User: The target is a MarR family transcriptional regulator from Actinomycetes.

Target sequence: MLAVRTLARVSRVLERSTAELNLAHYRVLSAIAGGDARASRVAQRLALGRPAISAAVDALTKRGLVVRSDVDGDQRATALSLTPLGERLLAETEAEMVARVGALAGRTPDPEQVLRVLGWLGPAIDELVAEHLASR

Starting antibody Fv, numbered sequentially along each chain: VH: EVQLQQSGAELVRPGALVKLSCKASGFIFKFRIIHWVKQRPEQGLELIGWINPYNGKSIYDPKFQDKASITADTSSNTAYLQLSSLTSEDTAVYYCARREIGYLDYWGQGTTLTVSS VL: DIKMTQSPSSMSASLGESVTITCKASRDITFGFSWYQQKPWKSPKTLIYYAKNLMDGVPSRFSGSGSGQDYSLTISSLESDDTATYYCLQSSLGSSTFGSGTKLELK

Computed backbone of the complex, before any changes:
């Protein structure tokens, strides 16, 4: 109850720190930067429907952050990459998110423990996402 | 008790390479962005770039893209500024500063670099 | 790329007077705007963040104002300790830019 409400509030703080790149678009850029060069793989990685990913890629392309290309002439296989502006905006957004998490932790009695506990959630989330994808 | 302690003054010849350091204490270094700022004699402040110690990513102002290399060592809580192919234009005081959200809140004492033949 | 125009470049004023330093941006600043004081041979000191908020330990005779493209720093009741160069800084995604500085001297 308190923990759930606190997590929702932390999420909103992070959304405000991503002034020019909302969290949904951040996740798409991050996936492309991490090596997911195709829209279908980005959709799978993020557990999102293809219309949602297509809309996000369209918006990011219009902003000059992402470019598309055909893979070996197959128009159904679209390759994605970040532009230099996309890479810079991703790096700035990550820097702001890291800084806000650090600032929040610094306002607690034990900042290192807060950051350590949050770190434990990452692998647990990854496992849940992997189980979801395998059950389809 | 946030502190950024910078390395001592350097006197170097043109064409050389130098590595300046900025040691942090009083905060969790890995979760704070460090900026580097240049100030030539009797001139204003210029942002060189910054580093995110969490992931090692560095971003540079275009003017410094081919001049500066910013790194961090989280085991020693130290950020570094490396300057290459030094010329008289690189004679300046170099500051490190910690980024808060939207501003720089703590500054190092500065390192004077003199490039002289 | 946001260009910052800081004025005046230098000024003189008497003890007890009030002075205003301005910074104008080429586009609206929507994230961070801050003011810094630098005395000779010293590192910069942060005075004001988010245009109006004083850093801890900064005297209340310093005040900041502005929004959008136009920002100002006012120093009321000048003291001899206020002799310094003042810089503004805009922060936005992708870049940050210092103003050129205003050197303040007492008459």
């Amino acid at each position: 109850m308190l923990a759930v409400r606190t997590l929702a509030r932390v999420s909103r703080v992070l959304e405000r720190s991503t002034a020019e790149l909302n969290l949904a678009h951040y996740r798409v850029l991050s996936a492309i930067a991490g090596g997911d060069a195709r829209a279908s793989r980005v959709a799978q990685r993020l557990a999102l429907g293809r219309p949602a990913i297509s809309a996000a890629v369209d918006a990011l392309t219009k902003r000059g952050l992402v470019v598309r290309s055909d893979v070996d002439g197959d128009q159904r296989a679209t390759a994605l990459s970040l532009t230099p502006l996309g890479e810079r905006l991703l790096a700035e957004t990550e820097a702001e998110m890291v800084a806000r998490v650090g600032a929040l932790a610094g306002r607690t009695p034990d900042p290192e423990q807060v950051l350590r506990v949050l770190g434990w959630l990452g692998p647990a989330i990854d496992e849940l996402v992997a189980e979801h994808l395998a059950s389809r | 008790e946030v502190q950024l302690q910078q390395s001592g003054a350097e006197l170097v010849r043109p064409g050389a390479l130098v590595k300046l350091s900025c040691k942090a204490s009083g905060f969790i270094f890995k979760f704070r962005i460090i900026h580097w700022v240049k100030q030539r004699p009797e001139q204003g402040l210029e942002l060189i770039g910054w580093i995110n110690p969490y992931n090692g990513k560095s971003i540079y102002d275009p003017k410094f893209q081919d001049k500066a290399s910013i790194t961090a060592d989280t085991s020693s809580n130290t950020a570094y500024l490396q300057l290459s192919s030094l010329t008289s234009e690189d004679t300046a005081v170099y500051y490190c500063a910690r980024r808060e959200i939207g501003y720089l809140d703590y500054w190092g004492q500065g390192t004077t670099l003199t490039v002289s033949s | 790329d946001i260009k910052m125009t800081q004025s005046p470049s230098s000024m003189s004023a008497s003890l007890g007077e009030s002075v205003t330093i301005t910074c104008k941006a080429s586009r609206d600043i929507t994230f961070g705007f801050s003011w810094y004081q630098q005395k000779p041979w010293k590192s910069p000191k942060t005075l004001i963040y988010y245009a109006k908020n004083l850093m801890d330990g900064v005297p209340s005779r310093f005040s900041g104002s502005g929004s959008g493209q136009d920002y100002s720093l006012t120093i009321s009741s000048l003291e001899s300790d206020d002799t310094a160069t003042y810089y503004c800084l805009q922060s936005s995604l992708g870049s940050s830019t210092f103003g050129s500085g205003t050197k303040l001297e007492l008459k």

Reply: All structures and outcomes here are model predictions, not experimental measurements.

User: With H: and L: marking the antibody's heavy and light chains, and target residues unprefixed, is predicted binding tighter or looser after L:F31D?

Reply: Neither, really. In CDR-L1, L:Phe31 rests against Glu96, whereas the aspartate only grazes Ala19. The ring's contact appears dispensable, and the starting design remains the parent.

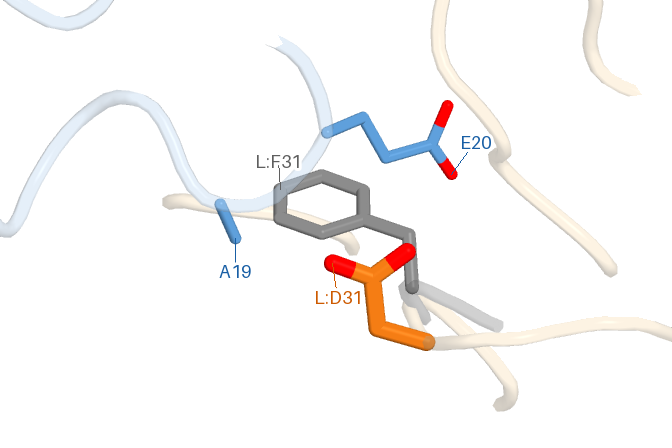
L:F31D near Ala19 and Glu20, with the old binder overlaid on the new pose, the old side chain gray, the new one orange and target residues blue. Here and below, any dashes link polar atoms that lie close in one sampled model; a bond that most other predictions lack is treated as absent in the text.

User: Would ordering H:I28P give me a better predicted binder than I have now?

Reply: No, a worse one. H:Ile28 in CDR-H1 lies against Pro111 and Leu115, and with proline the model finds no reliable pose. Proline may lose that hydrophobic contact or distort the loop, so the isoleucine stays.

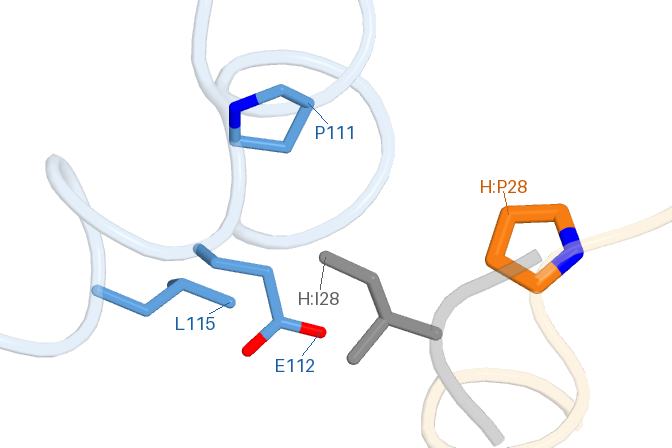
H:I28P with Pro111, Glu112 and Leu115.

User: H:G102K: keep or toss, going by predicted binding?

Reply: Keep; predicted binding improves. H:Gly102 in CDR-H3 has no stable contact, while the lysine forms salt bridges with Glu20, Glu92 and Glu96. A long, positive side chain suits this acidic cluster, which probably explains the gain.

Around it, H:Asn52 replaces H:Trp50 against Ala95, H:Ile101 replaces L:Phe31 against Glu96, and H:Arg99 settles against Glu92. The backbone hydrogen bond from H:Tyr60 to Arg88 is lost. This variant becomes the parent.

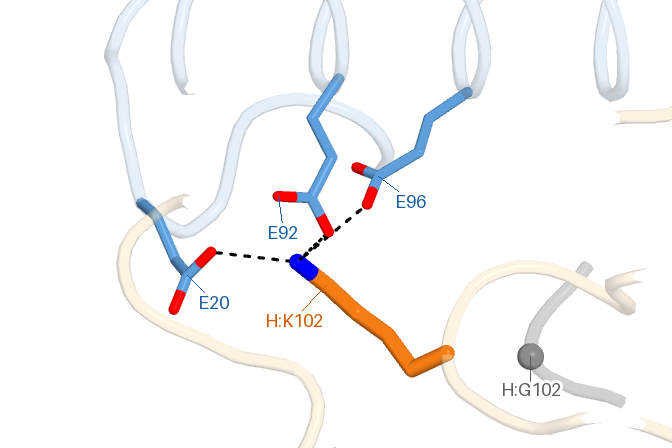
H:G102K with Glu20, Glu92 and Glu96.

User: Does H:R99Q weaken the modelled interaction with the target?

Reply: No, it is essentially unaffected in the model. Glutamine gives up this CDR-H3 arginine's packing and salt bridge with Glu92, while H:Trp50 regains Ala95. Perhaps H:Lys102 already supplies enough positive charge here. The parent is unchanged.

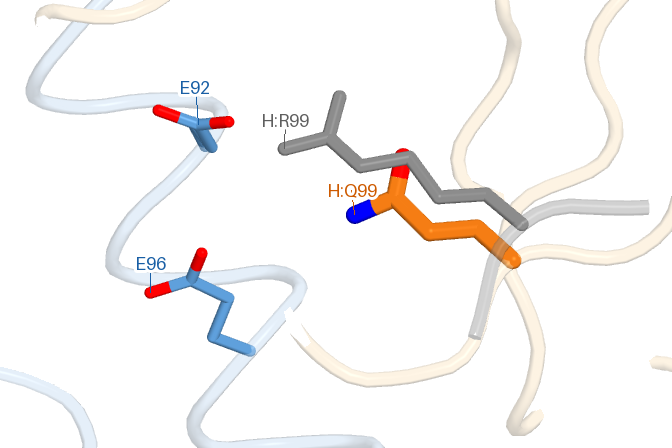
H:R99Q with Glu92 and Glu96.

User: Assume H:N55P were introduced. Is binding predicted to drop?

Reply: Yes, it's predicted to drop sharply. H:Asn55 in CDR-H2 only brushes Glu94, yet the proline variant has no dependable pose. So slight a contact hardly explains the loss; more likely the loop needs a backbone shape that proline forbids. The mutation is discarded.

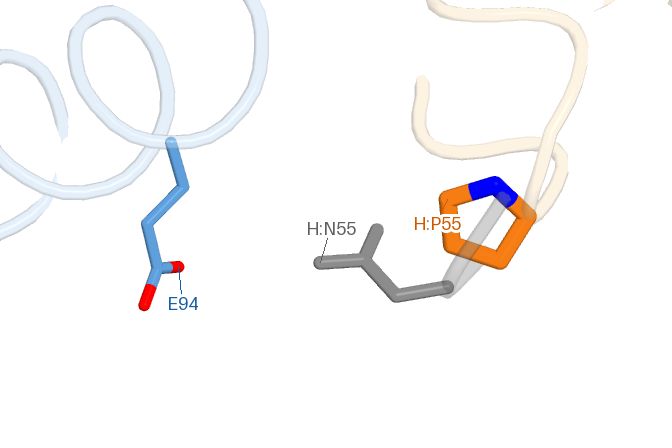
H:N55P with Glu94.

User: Tell me whether H:N52V with H:I59V leaves predicted binding better or worse than the parent's.

Reply: Much worse. Both sit in CDR-H2. H:Val52 still meets Ala95, as the asparagine does, but shortening H:Ile59 keeps only Arg88 and loses Ala91. The backbone hydrogen bond from L:Gly94 to Arg88 also goes. Neither mutation can be blamed individually, and neither is kept.

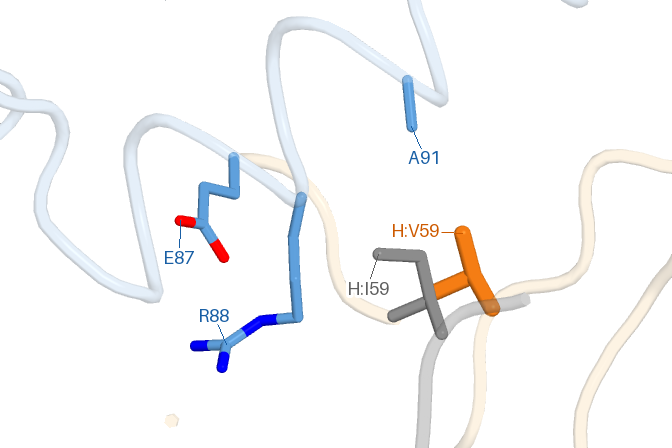
H:I59V with Glu87, Arg88 and Ala91.

User: Tighter or looser predicted binding after H:R99W?

Reply: About the same. Tryptophan trades the salt bridge to Glu92 for broad packing across Glu92, Ala95 and Glu96. Meanwhile H:Asn52 loses Ala95, and L:Gly94 loses its bond to Arg88. With glutamine also tolerated, this position seems not to need a charge in this parent. Arginine stays.

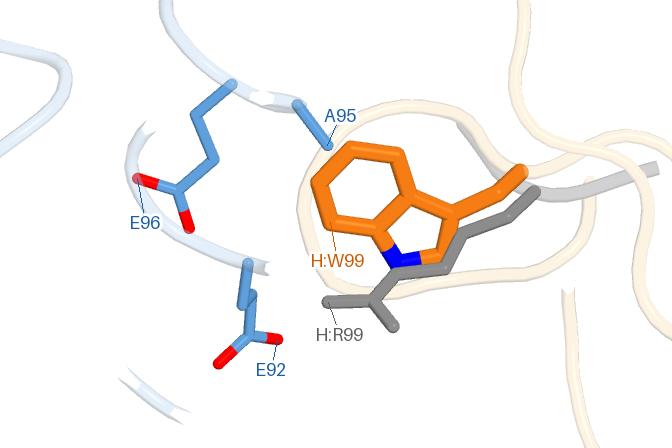
H:R99W with Glu92, Ala95 and Glu96.

User: Would ordering H:I101K get me a better binder, according to the predictions?

Reply: Yes, a better predicted binder, and it becomes the parent. The contacts don't explain why. H:Ile101 in CDR-H3 presses against Glu96, whereas lysine only skims Glu96 and Arg100. Hydrogen bonds from L:Thr30 to Glu20 and from the L:Gly94 backbone to Arg88 also disappear. Longer-range attraction to the acidic cluster is one possibility.

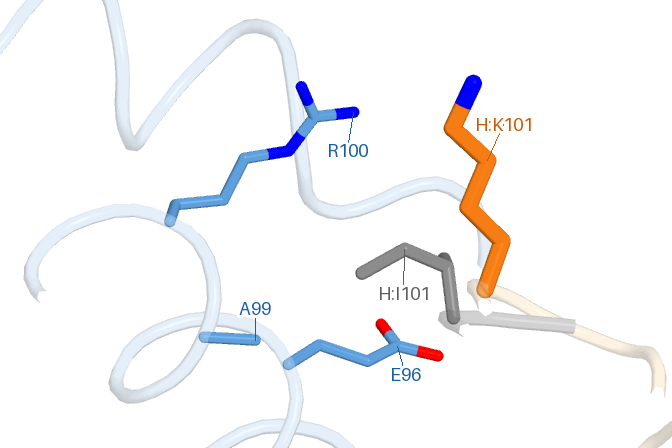
H:I101K with Glu96, Ala99 and Arg100.

User: H:K57N together with L:G94A: keep or toss, on the predictions?

Reply: Toss; predicted binding worsens. In CDR-H2, the shorter H:Asn57 hardly reaches Ala91, which the lysine lies against. In CDR-L3, L:Ala94 swaps glycine's backbone hydrogen bond with Glu92 for one with Glu20, and nestles against Arg88 and Leu89. H:Arg99 also stops packing against Glu92. Either mutation could be responsible.

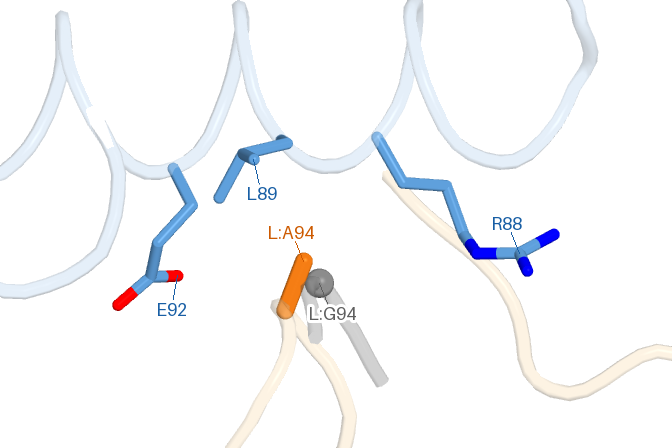
L:G94A with Arg88, Leu89 and Glu92.

User: Does L:L93N weaken the predicted interaction?

Reply: No, the prediction is essentially level. Asparagine in CDR-L3 keeps leucine's backbone hydrogen bond to Glu20 and adds a hydrogen bond to Arg63, while L:Gly94 regains its bond to Arg88. The new bonds may only repay the cost of taking polar groups out of water. The parent keeps leucine.

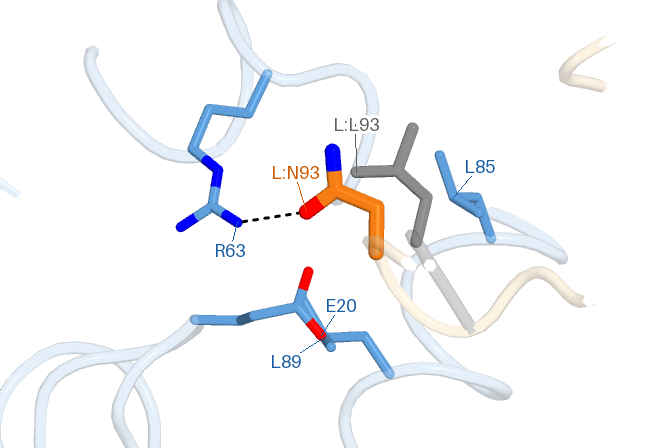
L:L93N with Glu20, Arg63, Leu85 and Leu89.

User: Suppose L:S92T goes in. Is binding predicted to drop?

Reply: No, it's predicted to stay level. L:Ser92 in CDR-L3 makes only glancing contact with Glu20, and threonine forms a hydrogen bond with it. That bond seems to add little, so the mutation isn't carried forward.

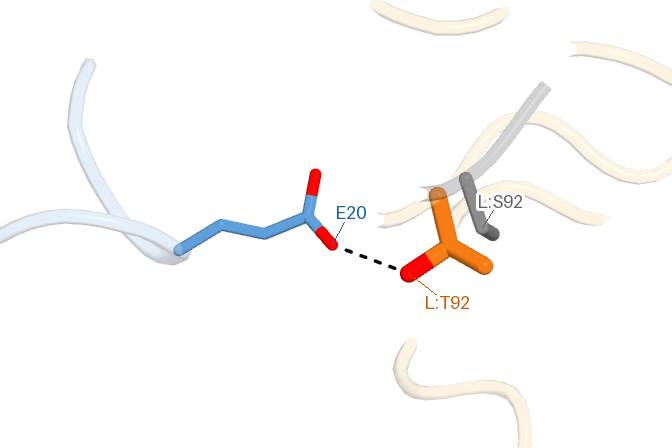
L:S92T with Glu20.

User: Does L:L93I leave predicted binding better or worse than the parent's?

Reply: Worse. Isoleucine loses the backbone hydrogen bond to Glu20 and makes only faint contact with Glu20, Leu85 and Leu89. Leucine and asparagine both keep that bond, so isoleucine's branching next to the backbone may nudge the loop out of place. The parent stands.

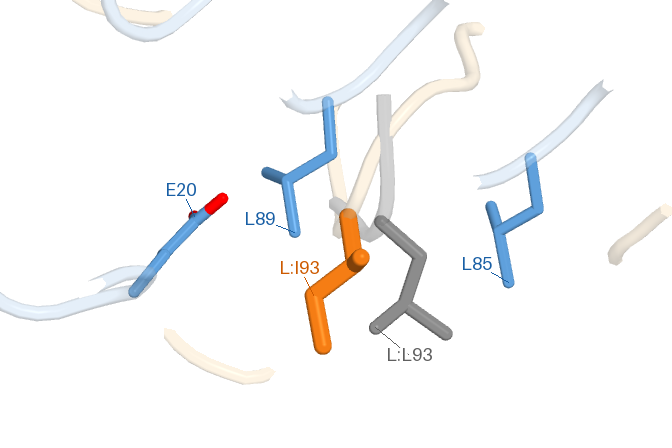
L:L93I with Glu20, Leu85 and Leu89.

User: Is modelled binding tighter or looser after H:F31H plus H:I59T?

Reply: Far looser in the model, with no trustworthy pose. In the parent, H:Phe31 of CDR-H1 covers Gly102 and Leu115, and H:Ile59 lies against Arg88 and Ala91. Both replacements are smaller and more polar, which plausibly undermines nonpolar packing at two separate spots. Their effects can't be separated, and both are dropped.

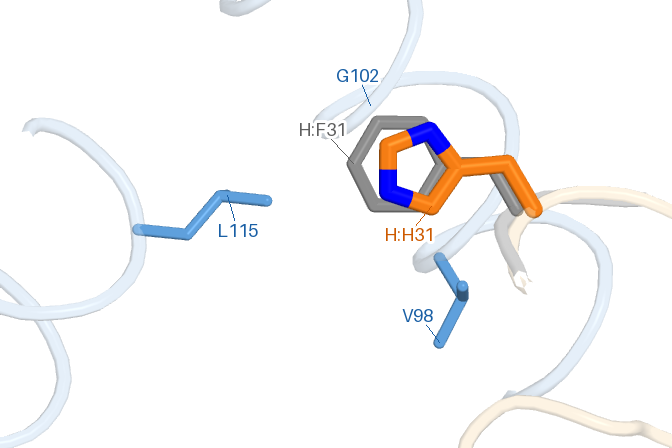
H:F31H with Val98, Gly102 and Leu115.

User: Would ordering L:S92Y give me a better predicted binder?

Reply: No, an equivalent one. Despite its size, tyrosine just grazes Glu20, as serine does. With threonine also neutral, the position looks permissive. Serine stays.

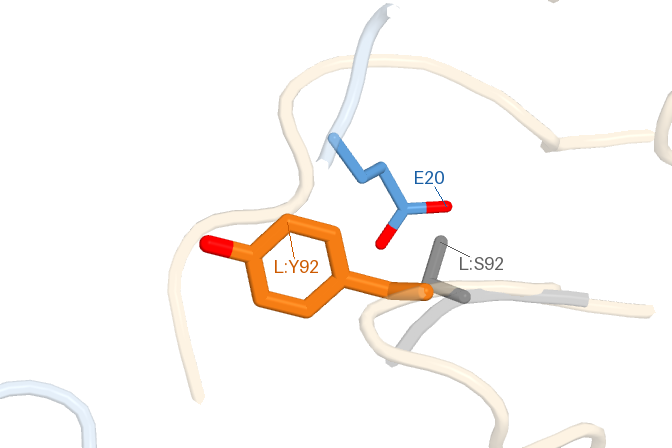
L:S92Y with Glu20.

User: H:I33M with L:L93N: keep or toss, as far as predicted binding goes?

Reply: Keep; predicted binding improves. H:Met33 in CDR-H1 sits against Ala95, as isoleucine does, and L:Asn93 again bonds to Arg63 while retaining the backbone bond to Glu20. H:Trp50 gains packing against Ala95 and H:Lys102 against Glu20, while H:Arg99 loses its packing against Glu92.

L:L93N alone is neutral in the same parent, which points to the methionine, either by itself or in concert with the asparagine. Its flexible, unbranched chain may let neighbors fit better around Ala95.

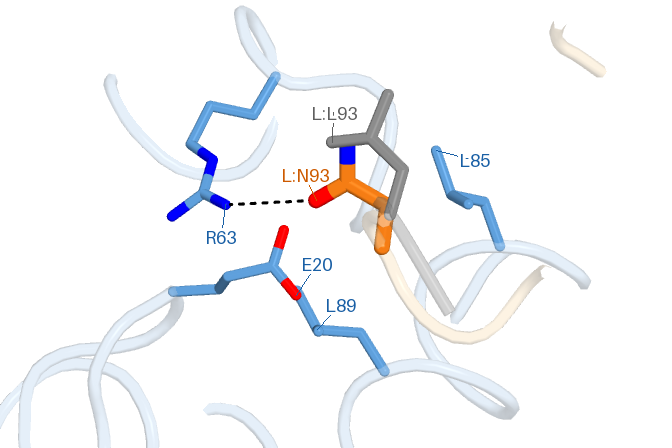
L:L93N with Glu20, Arg63, Leu85 and Leu89.

User: Which design comes out best overall?

Reply: That last variant, carrying H:I33M, H:I101K, H:G102K and L:L93N. It is predicted to bind far better than the starting design, with a confidently modelled interface.

Final sequence: VH: EVQLQQSGAELVRPGALVKLSCKASGFIFKFRMIHWVKQRPEQGLELIGWINPYNGKSIYDPKFQDKASITADTSSNTAYLQLSSLTSEDTAVYYCARREKKYLDYWGQGTTLTVSS VL: DIKMTQSPSSMSASLGESVTITCKASRDITFGFSWYQQKPWKSPKTLIYYAKNLMDGVPSRFSGSGSGQDYSLTISSLESDDTATYYCLQSSNGSSTFGSGTKLELK

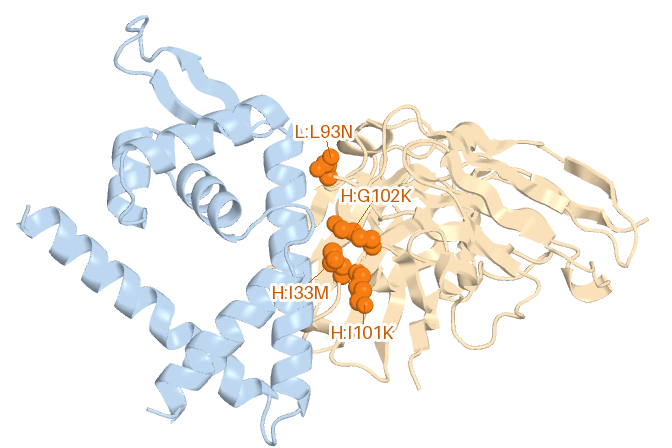
The final complex, with the target pale blue, the binder pale orange and side chains that differ from the start as orange spheres.

User: What does this target want from a binder?

Reply: The predictions favor positive charge in CDR-H3, facing Glu20, Glu92 and Glu96. H:Lys102 bridges all three, and lysine at H:101 helps with little direct contact. H:Arg99 bridges Glu92 and Glu96 but looks replaceable. Further salt bridges join H:Lys30 to Glu112 and L:Asp1 to Arg88, though neither is tested by mutation.

They also favor close packing along the target's helical surface: H:Met33, H:Trp50 and H:Asn52 around Ala95, H:Lys57 and H:Ile59 against Ala91, and aromatic rings from H:Tyr54 on Val98 and H:Phe31 on Gly102 and Leu115. In CDR-L3, backbone hydrogen bonds run from L:93 to Glu20 and from L:Gly94 to Glu92. Leucine or asparagine suits L:93, while L:92 accepts small or large side chains.

The predictions argue against proline at H:28 or H:55 and isoleucine at L:93. Shrinking H:Phe31, H:Lys57 or H:Ile59, or replacing H:Asn52 or L:Gly94, also looks risky, though that evidence comes only from paired mutations.